Researcher: What stands out on this target is a phenylalanine in a loop, lying beside a long helix that carries both greasy and acidic side chains. The target is a DUF559 domain-containing protein from Pseudomonadota, and the binder is a nanobody. Both chains are numbered sequentially as shown, not by an antibody scheme.

Target: MITGSRETIKRARQLRSEMSVPERLLWQHLRKRPGGFKFRRQHPAGIYVLDFYCARLRLAVEVDGWAHDSVKTIARDRQRSAFLRSQGIATTRIPAKAVLDSVEAVMVRLADICEARADGLLSR
Starting binder: EVQLQASGGGFVQPGGSLRLSCAASGYTISRSTMGWFRQAPGKEREFVSAINSVFGGYTYYADSVKGRFTISRDNSKNTVYLQMNSLRAEDTATYYCAPKRPGGFAQEPSSYAYWGQGTQVTVSS

Structure prediction before any mutation:
């Protein structure tokens, strides 16, 4: 399982106490190990902290904020995605608004993503 | 050769009930989200309800049907159901069921494939 530097692990612990409303709402569902999948919140991975991570699936689930269209934000997201791909980690990004509008709809989407990922890993 | 056969439609008075069935062949419903949509003449397909099987059966409903409609499934019969209670004239439409692709949201018609012919529901006095 991927982990982070000592500094990244410390930052992950801090972020767990500072989770946003949409992150806390999604966590209330993910912490129940839906479909038997164990998710960890604020998981350290290299120099990055993943919002949610399922090690069995090598799947990160990221909750994106409202102001994400700047050129600087796009460049950072590309670097983060390239690193995670190099580590065999798939990433799914969920808009914060989608969680606030209906966490049930998000959980339906995540269920399909998790099933497809599990099937793909078994097909190898 | 995936086929979805929706049935159970008919004529019903306002306030009445109907139960729709969607039997799938060539596709296993227990491994994906299944959705119900409806379409009245001259209108776009409208999301009604969805159910998934992986995360213990999360359900999702359009606001206009919440509290009146109930989606369910029977995996042993490879069939999804839509129980429609307290029917109104605006529920008149052709109802379609379809499996959802991964990655999209349940309320988006573009997230679905293999649309069958549907079943007509007419609510009139």
């Amino acid at each position: 399982m991927i982990t982070g530097s000592r500094e990244t692990i410390k930052r992950a612990r801090q972020l767990r106490s500072e989770m946003s409303v949409p992150e806390r709402l999604l966590w209330q569902h993910l912490r129940k190990r839906p479909g038997g999948f164990k998710f960890r919140r604020q998981h350290p991975a290299g120099i990055y902290v993943l919002d949610f991570y399922c090690a069995r699936l090598r799947l990160a689930v990221e909750v994106d904020g409202w102001a994400h269209d700047s050129v600087k934000t796009i460049a950072r997201d590309r670097q983060r995605s390239a690193f995670l791909r190099s580590q065999g980690i798939a990433t799914t990004r969920i808009p914060a608004k989608a969680v606030l509008d209906s966490v049930e709809a998000v959980m339906v989407r995540l269920a399909d993503i998790c099933e497809a990922r599990a099937d793909g890993l078994l097909s190898r | 050769e995936v086929q979805l056969q929706a049935s159970g439609g008919g004529f019903v008075q306002p306030g009445g009930s109907l139960r729709l069935s969607c039997a799938a062949s060539g596709y296993t419903i227990s491994r994906s989200t299944m959705g119900w949509f409806r379409q009245a003449p001259g209108k776009e397909r409208e999301f009604v309800s969805a159910i998934n099987s992986v995360f213990g059966g999360y359900t999702y409903y359009a606001d206009s049907v919440k509290g009146r409609f109930t989606i369910s499934r029977d995996n042993s019969k490879n069939t999804v159901y839509l129980q429609m209670n307290s029917l109104r004239a605006e529920d008149t439409a052709t109802y379609y069921c379809a499996p959802k692709r991964p990655g999209g949201f349940a309320q988006e018609p573009s997230s679905y494939a293999y649309w069958g012919q549907g079943t007509q529901v007419t609510v009139s006095s």

How does the starting binder meet that phenylalanine?

Modeller: The binder's Phe55, in CDR2, packs against it: the target's Phe37, along with Pro34, Met107, Leu110, Ala111 and Cys114. CDR1 and CDR3 reach the same helix, largely through charged and polar contacts. The structures are computed, and so is every effect on binding described here; none comes from an experiment.

Researcher: Take two CDR2 mutations together: asparagine 52 to aspartate and phenylalanine 55 to tyrosine. Asn52 packs on the target's Ala111, and Phe55 fills the greasy patch you describe. What happens?

Modeller: The pair is predicted to be very harmful, so the starting design remains the running best. The model finds no reliable placement for either new side chain. A likely reason is added polarity, including a negative charge near an acidic helix, but the two effects can't be separated.

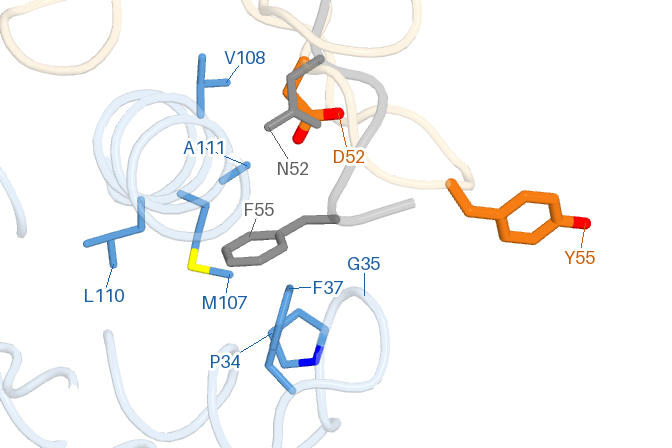
Close-up of asparagine 52 to aspartate and phenylalanine 55 to tyrosine, old side chains gray, new ones orange and target residues blue, including Phe37, Leu110 and Ala111, with the variant laid onto the earlier pose. Throughout, dashed lines are the polar contacts of just the one model drawn; the text counts only contacts that most of the models share.

Researcher: And phenylalanine 55 to leucine alone, which stays greasy but gives up the ring?

Modeller: This mutation is predicted to be harmful, and the running best is unchanged. Leu55 keeps no steady contact with the target, and the binder's Thr33 loses its packing on Val108 and its backbone hydrogen bond to Asp112. Leucine is probably too small, without an aromatic ring, to cover what Phe55 covers.

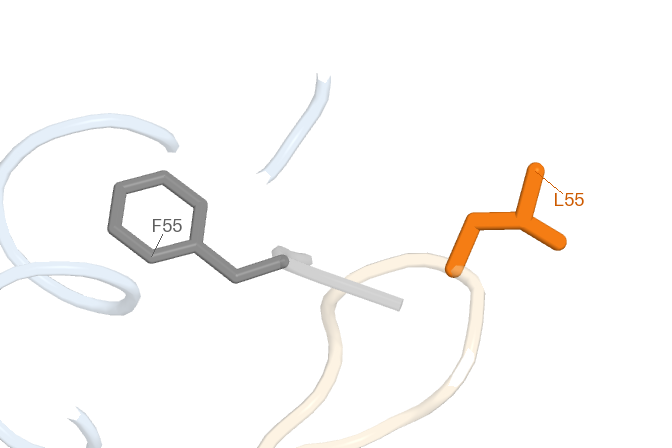
Close-up of phenylalanine 55 to leucine, with the old binder laid onto the new pose; no target residue is close enough to be drawn.

Researcher: The next step pairs valine 54 to phenylalanine, in CDR2, with phenylalanine 105 to tyrosine, in CDR3. Val54 packs on the target's Ala111 and Glu115; Phe105 packs on Pro95, Ala98, Val106 and Arg109. Does that shift anything?

Modeller: Together they are predicted to be harmless, with no real gain, so the running best stays put. Phe54 reaches Phe37, Cys114 and Ala118 as well, but Phe55 lets go of Phe37. Tyr105 holds Val106 and Arg109 and touches Ala105, but leaves Pro95 and Ala98. Contacts won and lost may simply balance.

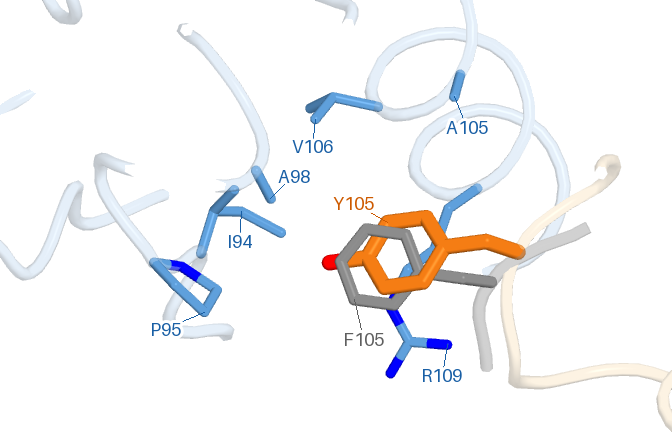
Close-up of phenylalanine 105 to tyrosine, with the target's Pro95, Ala98, Val106 and Arg109 among the residues drawn.

Researcher: What about lysine 100 to tyrosine in CDR3? Lys100 forms a salt bridge with the target's Asp112.

Modeller: It is predicted to be very harmful, and the running best is kept. Tyr100 has no dependable position in the model. Tyrosine carries no positive charge to pair with Asp112, which is the likely reason.

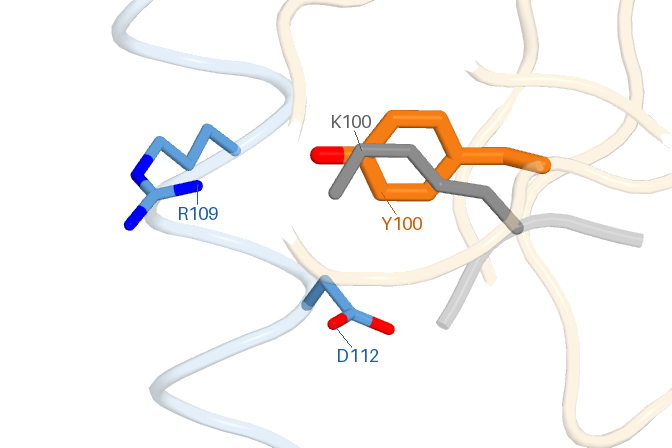
Close-up of lysine 100 to tyrosine, with the target's Arg109 and Asp112.

Researcher: Now arginine 31 to asparagine, in CDR1, together with phenylalanine 55 to leucine. Arg31 makes salt bridges with the target's Glu115 and Asp119.

Modeller: That pair, too, is predicted to be very harmful, and it is not carried forward. Neither new residue is placed with confidence. Leu55 was already harmful alone; losing the charge at 31 may add to the damage, though this step can't prove it.

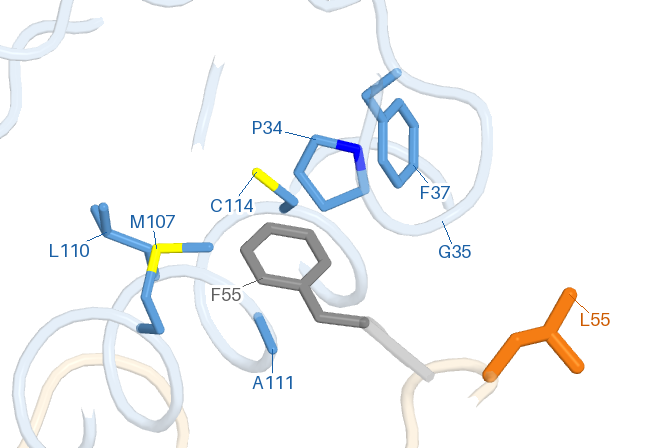
Close-up of phenylalanine 55 to leucine, with the variant laid onto the earlier pose and the target's Phe37, Met107, Leu110 and Cys114 among the residues drawn.

Researcher: Suppose arginine 31 becomes tyrosine while valine 54 becomes arginine, so the positive charge moves from CDR1 to CDR2?

Modeller: The swap is predicted to be very harmful, leaving the running best as it was. No trustworthy pose emerges for either residue. Tyr31 can't form the salt bridges of Arg31, which may matter, but Arg54 could equally be at fault.

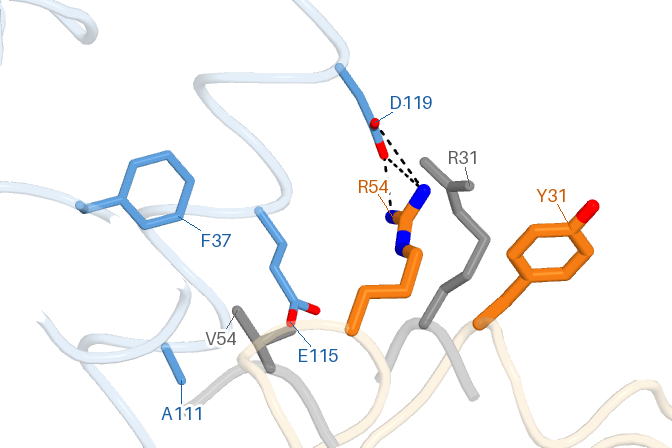
Close-up of arginine 31 to tyrosine and valine 54 to arginine, with the target's Phe37, Ala111, Glu115 and Asp119.

Researcher: Back to CDR3, with phenylalanine 105 to tryptophan alone. Phe105 still packs on Pro95, Ala98, Val106 and Arg109.

Modeller: This one is predicted to be helpful and becomes the running best. Trp105 keeps Ala98, Val106 and Arg109 and exchanges Pro95 for Ile94, although Thr33 and Pro102 lose contacts elsewhere. The larger aromatic surface probably suits this mostly greasy patch.

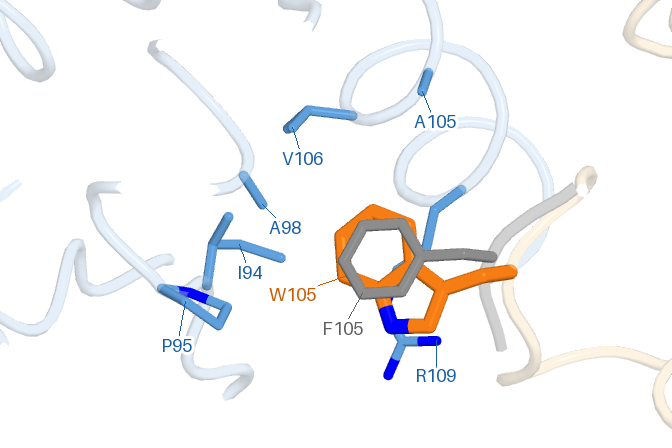
Close-up of phenylalanine 105 to tryptophan, with the target's Ile94, Ala98, Val106 and Arg109 among the residues drawn.

Researcher: With Trp105 in place, what does arginine 31 to lysine do to the salt bridges with Glu115 and Asp119?

Modeller: It is predicted to be harmless, neither gain nor loss, so Arg31 stays in the running best. Lys31 keeps both salt bridges and also packs on Glu115. Keeping the positive charge is the likely explanation.

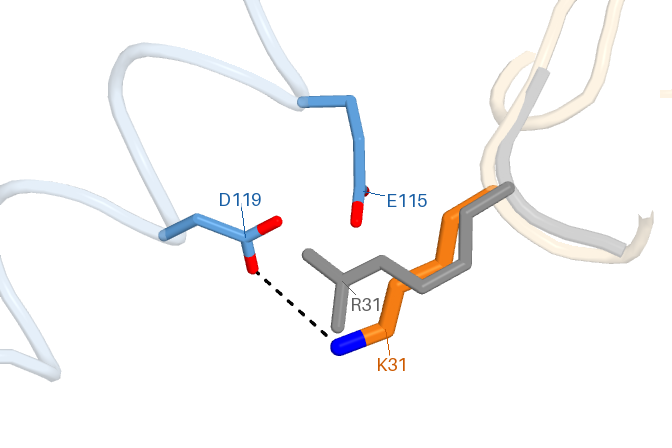
Close-up of arginine 31 to lysine, with the target's Glu115 and Asp119.

Researcher: Then valine 54 to glutamate with alanine 106 to valine. Val54 packs on Ala111 and Glu115, while the binder's Ala106, in CDR3, only grazes the target's Val108.

Modeller: Together they are predicted to be very harmful, and the running best holds. Val106 does gain packing on Ala105 and Val108, but Glu54 scarcely meets Glu115, and Phe55 loses Met107 and Leu110. Like charges at Glu54 and Glu115 probably repel, though the pair leaves each share unsettled.

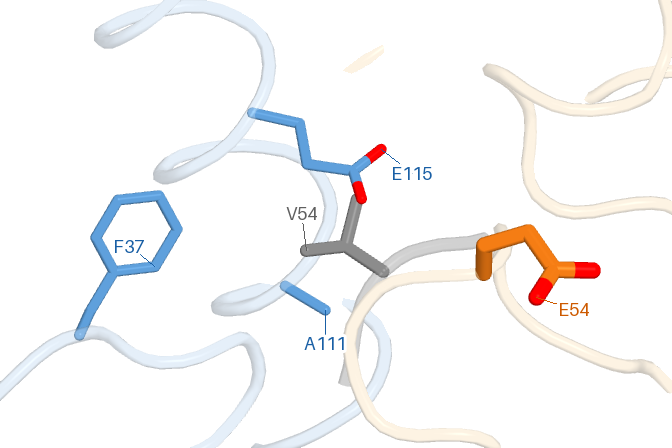
Close-up of valine 54 to glutamate, with the target's Phe37, Ala111 and Glu115.

Researcher: Consider tyrosine 58 to phenylalanine with lysine 100 to arginine. Tyr58, in CDR2, hydrogen-bonds to the target's His29 and packs on it and Met107; Lys100 has its salt bridge with Asp112.

Modeller: The combination is predicted to be very harmful and is set aside. Neither residue settles into a clear pose. Arginine keeps the positive charge, so charge alone doesn't explain the result, and the contacts don't say which mutation is responsible.

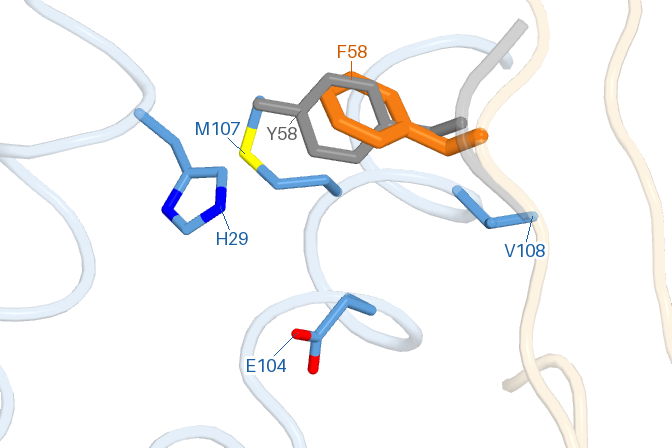
Close-up of tyrosine 58 to phenylalanine, with the target's His29, Glu104, Met107 and Val108.

Researcher: Try arginine 31 to lysine again, now with glycine 103 to proline in CDR3. Gly103 gives a backbone hydrogen bond to the target's Arg109.

Modeller: This pair is predicted to be helpful, and both mutations enter the running best. Pro103 keeps the backbone hydrogen bond and adds packing on Ile113, while Lys31 now only brushes Glu115. Since lysine 31 was harmless alone on this same background, the gain points to proline's extra greasy surface.

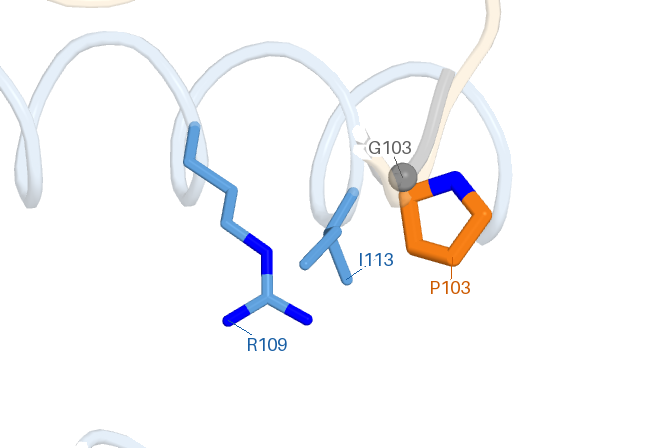
Close-up of glycine 103 to proline, with the target's Arg109 and Ile113.

Researcher: Does a second proline work next door, glycine 104 to proline? Gly104 lies close to Arg109 but has little contact with it.

Modeller: It is predicted to be very harmful, so Gly104 stays. The model gives Pro104 no settled pose. So slight a contact can't explain the loss; proline's greater bulk and stiffness may disturb the loop.

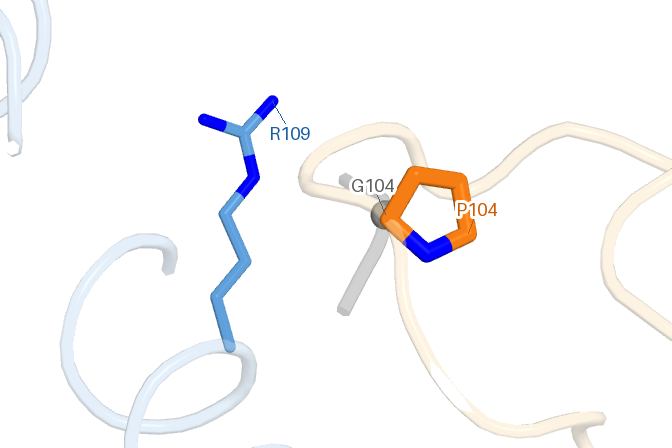
Close-up of glycine 104 to proline, with the target's Arg109.

Researcher: And tyrosine 58 to aspartate, given Tyr58's contacts with His29 and Met107?

Modeller: That is predicted to be very harmful, and the running best keeps Tyr58. Asp58 has only faint contact with Met107 and Val108, and the links to His29 are gone. A small, charged side chain probably can't replace the aromatic ring.

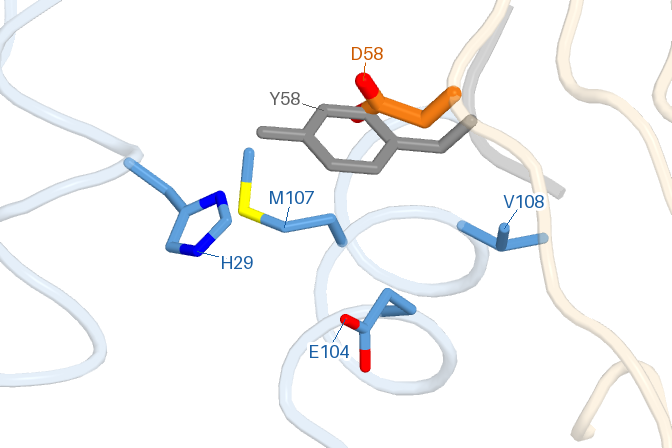
Close-up of tyrosine 58 to aspartate, with the target's His29, Glu104, Met107 and Val108.

Researcher: What if the same aspartate comes with threonine 33 to serine? Thr33, in CDR1, packs on Val108 and hydrogen-bonds to Asp112.

Modeller: Again the change is predicted to be very harmful, and it is dropped. Ser33 keeps the hydrogen bonds to Asp112 but not the packing on Val108; Asp58 packs only on Met107. Asp58 is enough to account for the loss, so serine's own effect stays unknown.

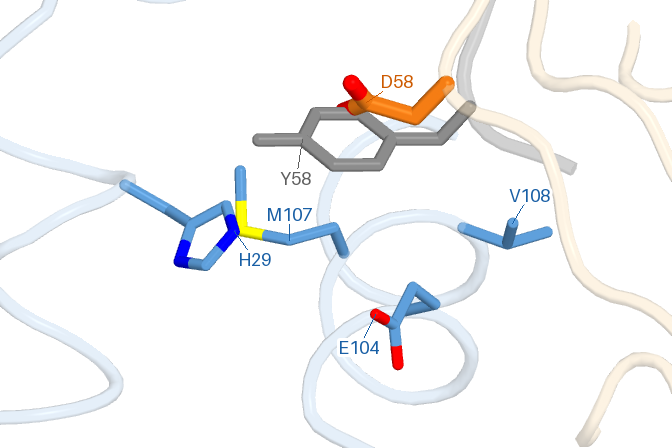
Close-up of tyrosine 58 to aspartate, in the step that also has threonine 33 to serine, with the target's His29, Glu104, Met107 and Val108.

Researcher: Finally for this position, tyrosine 58 to phenylalanine alone, which keeps the ring but drops the hydroxyl?

Modeller: On its own it is predicted to be harmful, less severely than aspartate, and the running best is unchanged. Phe58 still packs on His29 and Met107 and adds Glu104, but the hydrogen bond to His29 is lost, as is Thr33's backbone bond to Asp112. The missing hydroxyl is the likely cause.

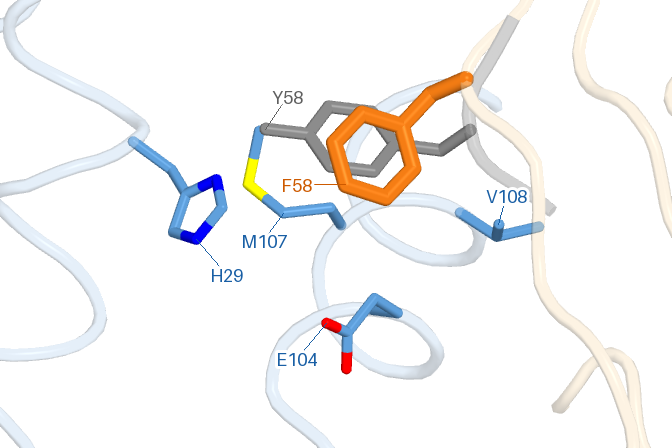
Close-up of tyrosine 58 to phenylalanine on its own, with the target's His29, Glu104, Met107 and Val108.

Researcher: Which design comes out on top overall?

Modeller: The one with lysine 31, proline 103 and tryptophan 105. Its predicted binding is far better than the starting design's, though the modelled interface is only moderately confident.

Final binder: EVQLQASGGGFVQPGGSLRLSCAASGYTISKSTMGWFRQAPGKEREFVSAINSVFGGYTYYADSVKGRFTISRDNSKNTVYLQMNSLRAEDTATYYCAPKRPPGWAQEPSSYAYWGQGTQVTVSS

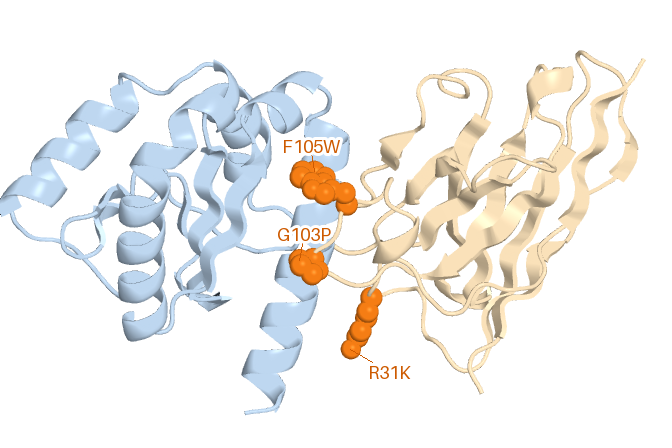
The whole final complex, target pale blue and binder pale orange, with the side chains that differ from the start as orange spheres.

Researcher: So what does this target want from a binder?

Modeller: The predictions favor a large aromatic at 55, with phenylalanine the best tried, against Phe37 and the greasy face of the helix. They favor tyrosine at 58, where both ring and hydroxyl seem to count beside His29, and tryptophan at 105 over Ile94, Ala98 and Val106. Proline suits 103 but not 104, where glycine should stay.

Near the acidic residues, lysine at 100 is the safest choice for Asp112; arginine there was tried only alongside a harmful mutation. A positive charge at 31 looks sensible near Glu115 and Asp119, but the uncharged versions were never tested alone. At 54, a greasy side chain is tolerated, while either charge came out badly in company with other mutations. Above all, avoid shrinking the aromatics at 55 and 58, or placing negative charge against this helix.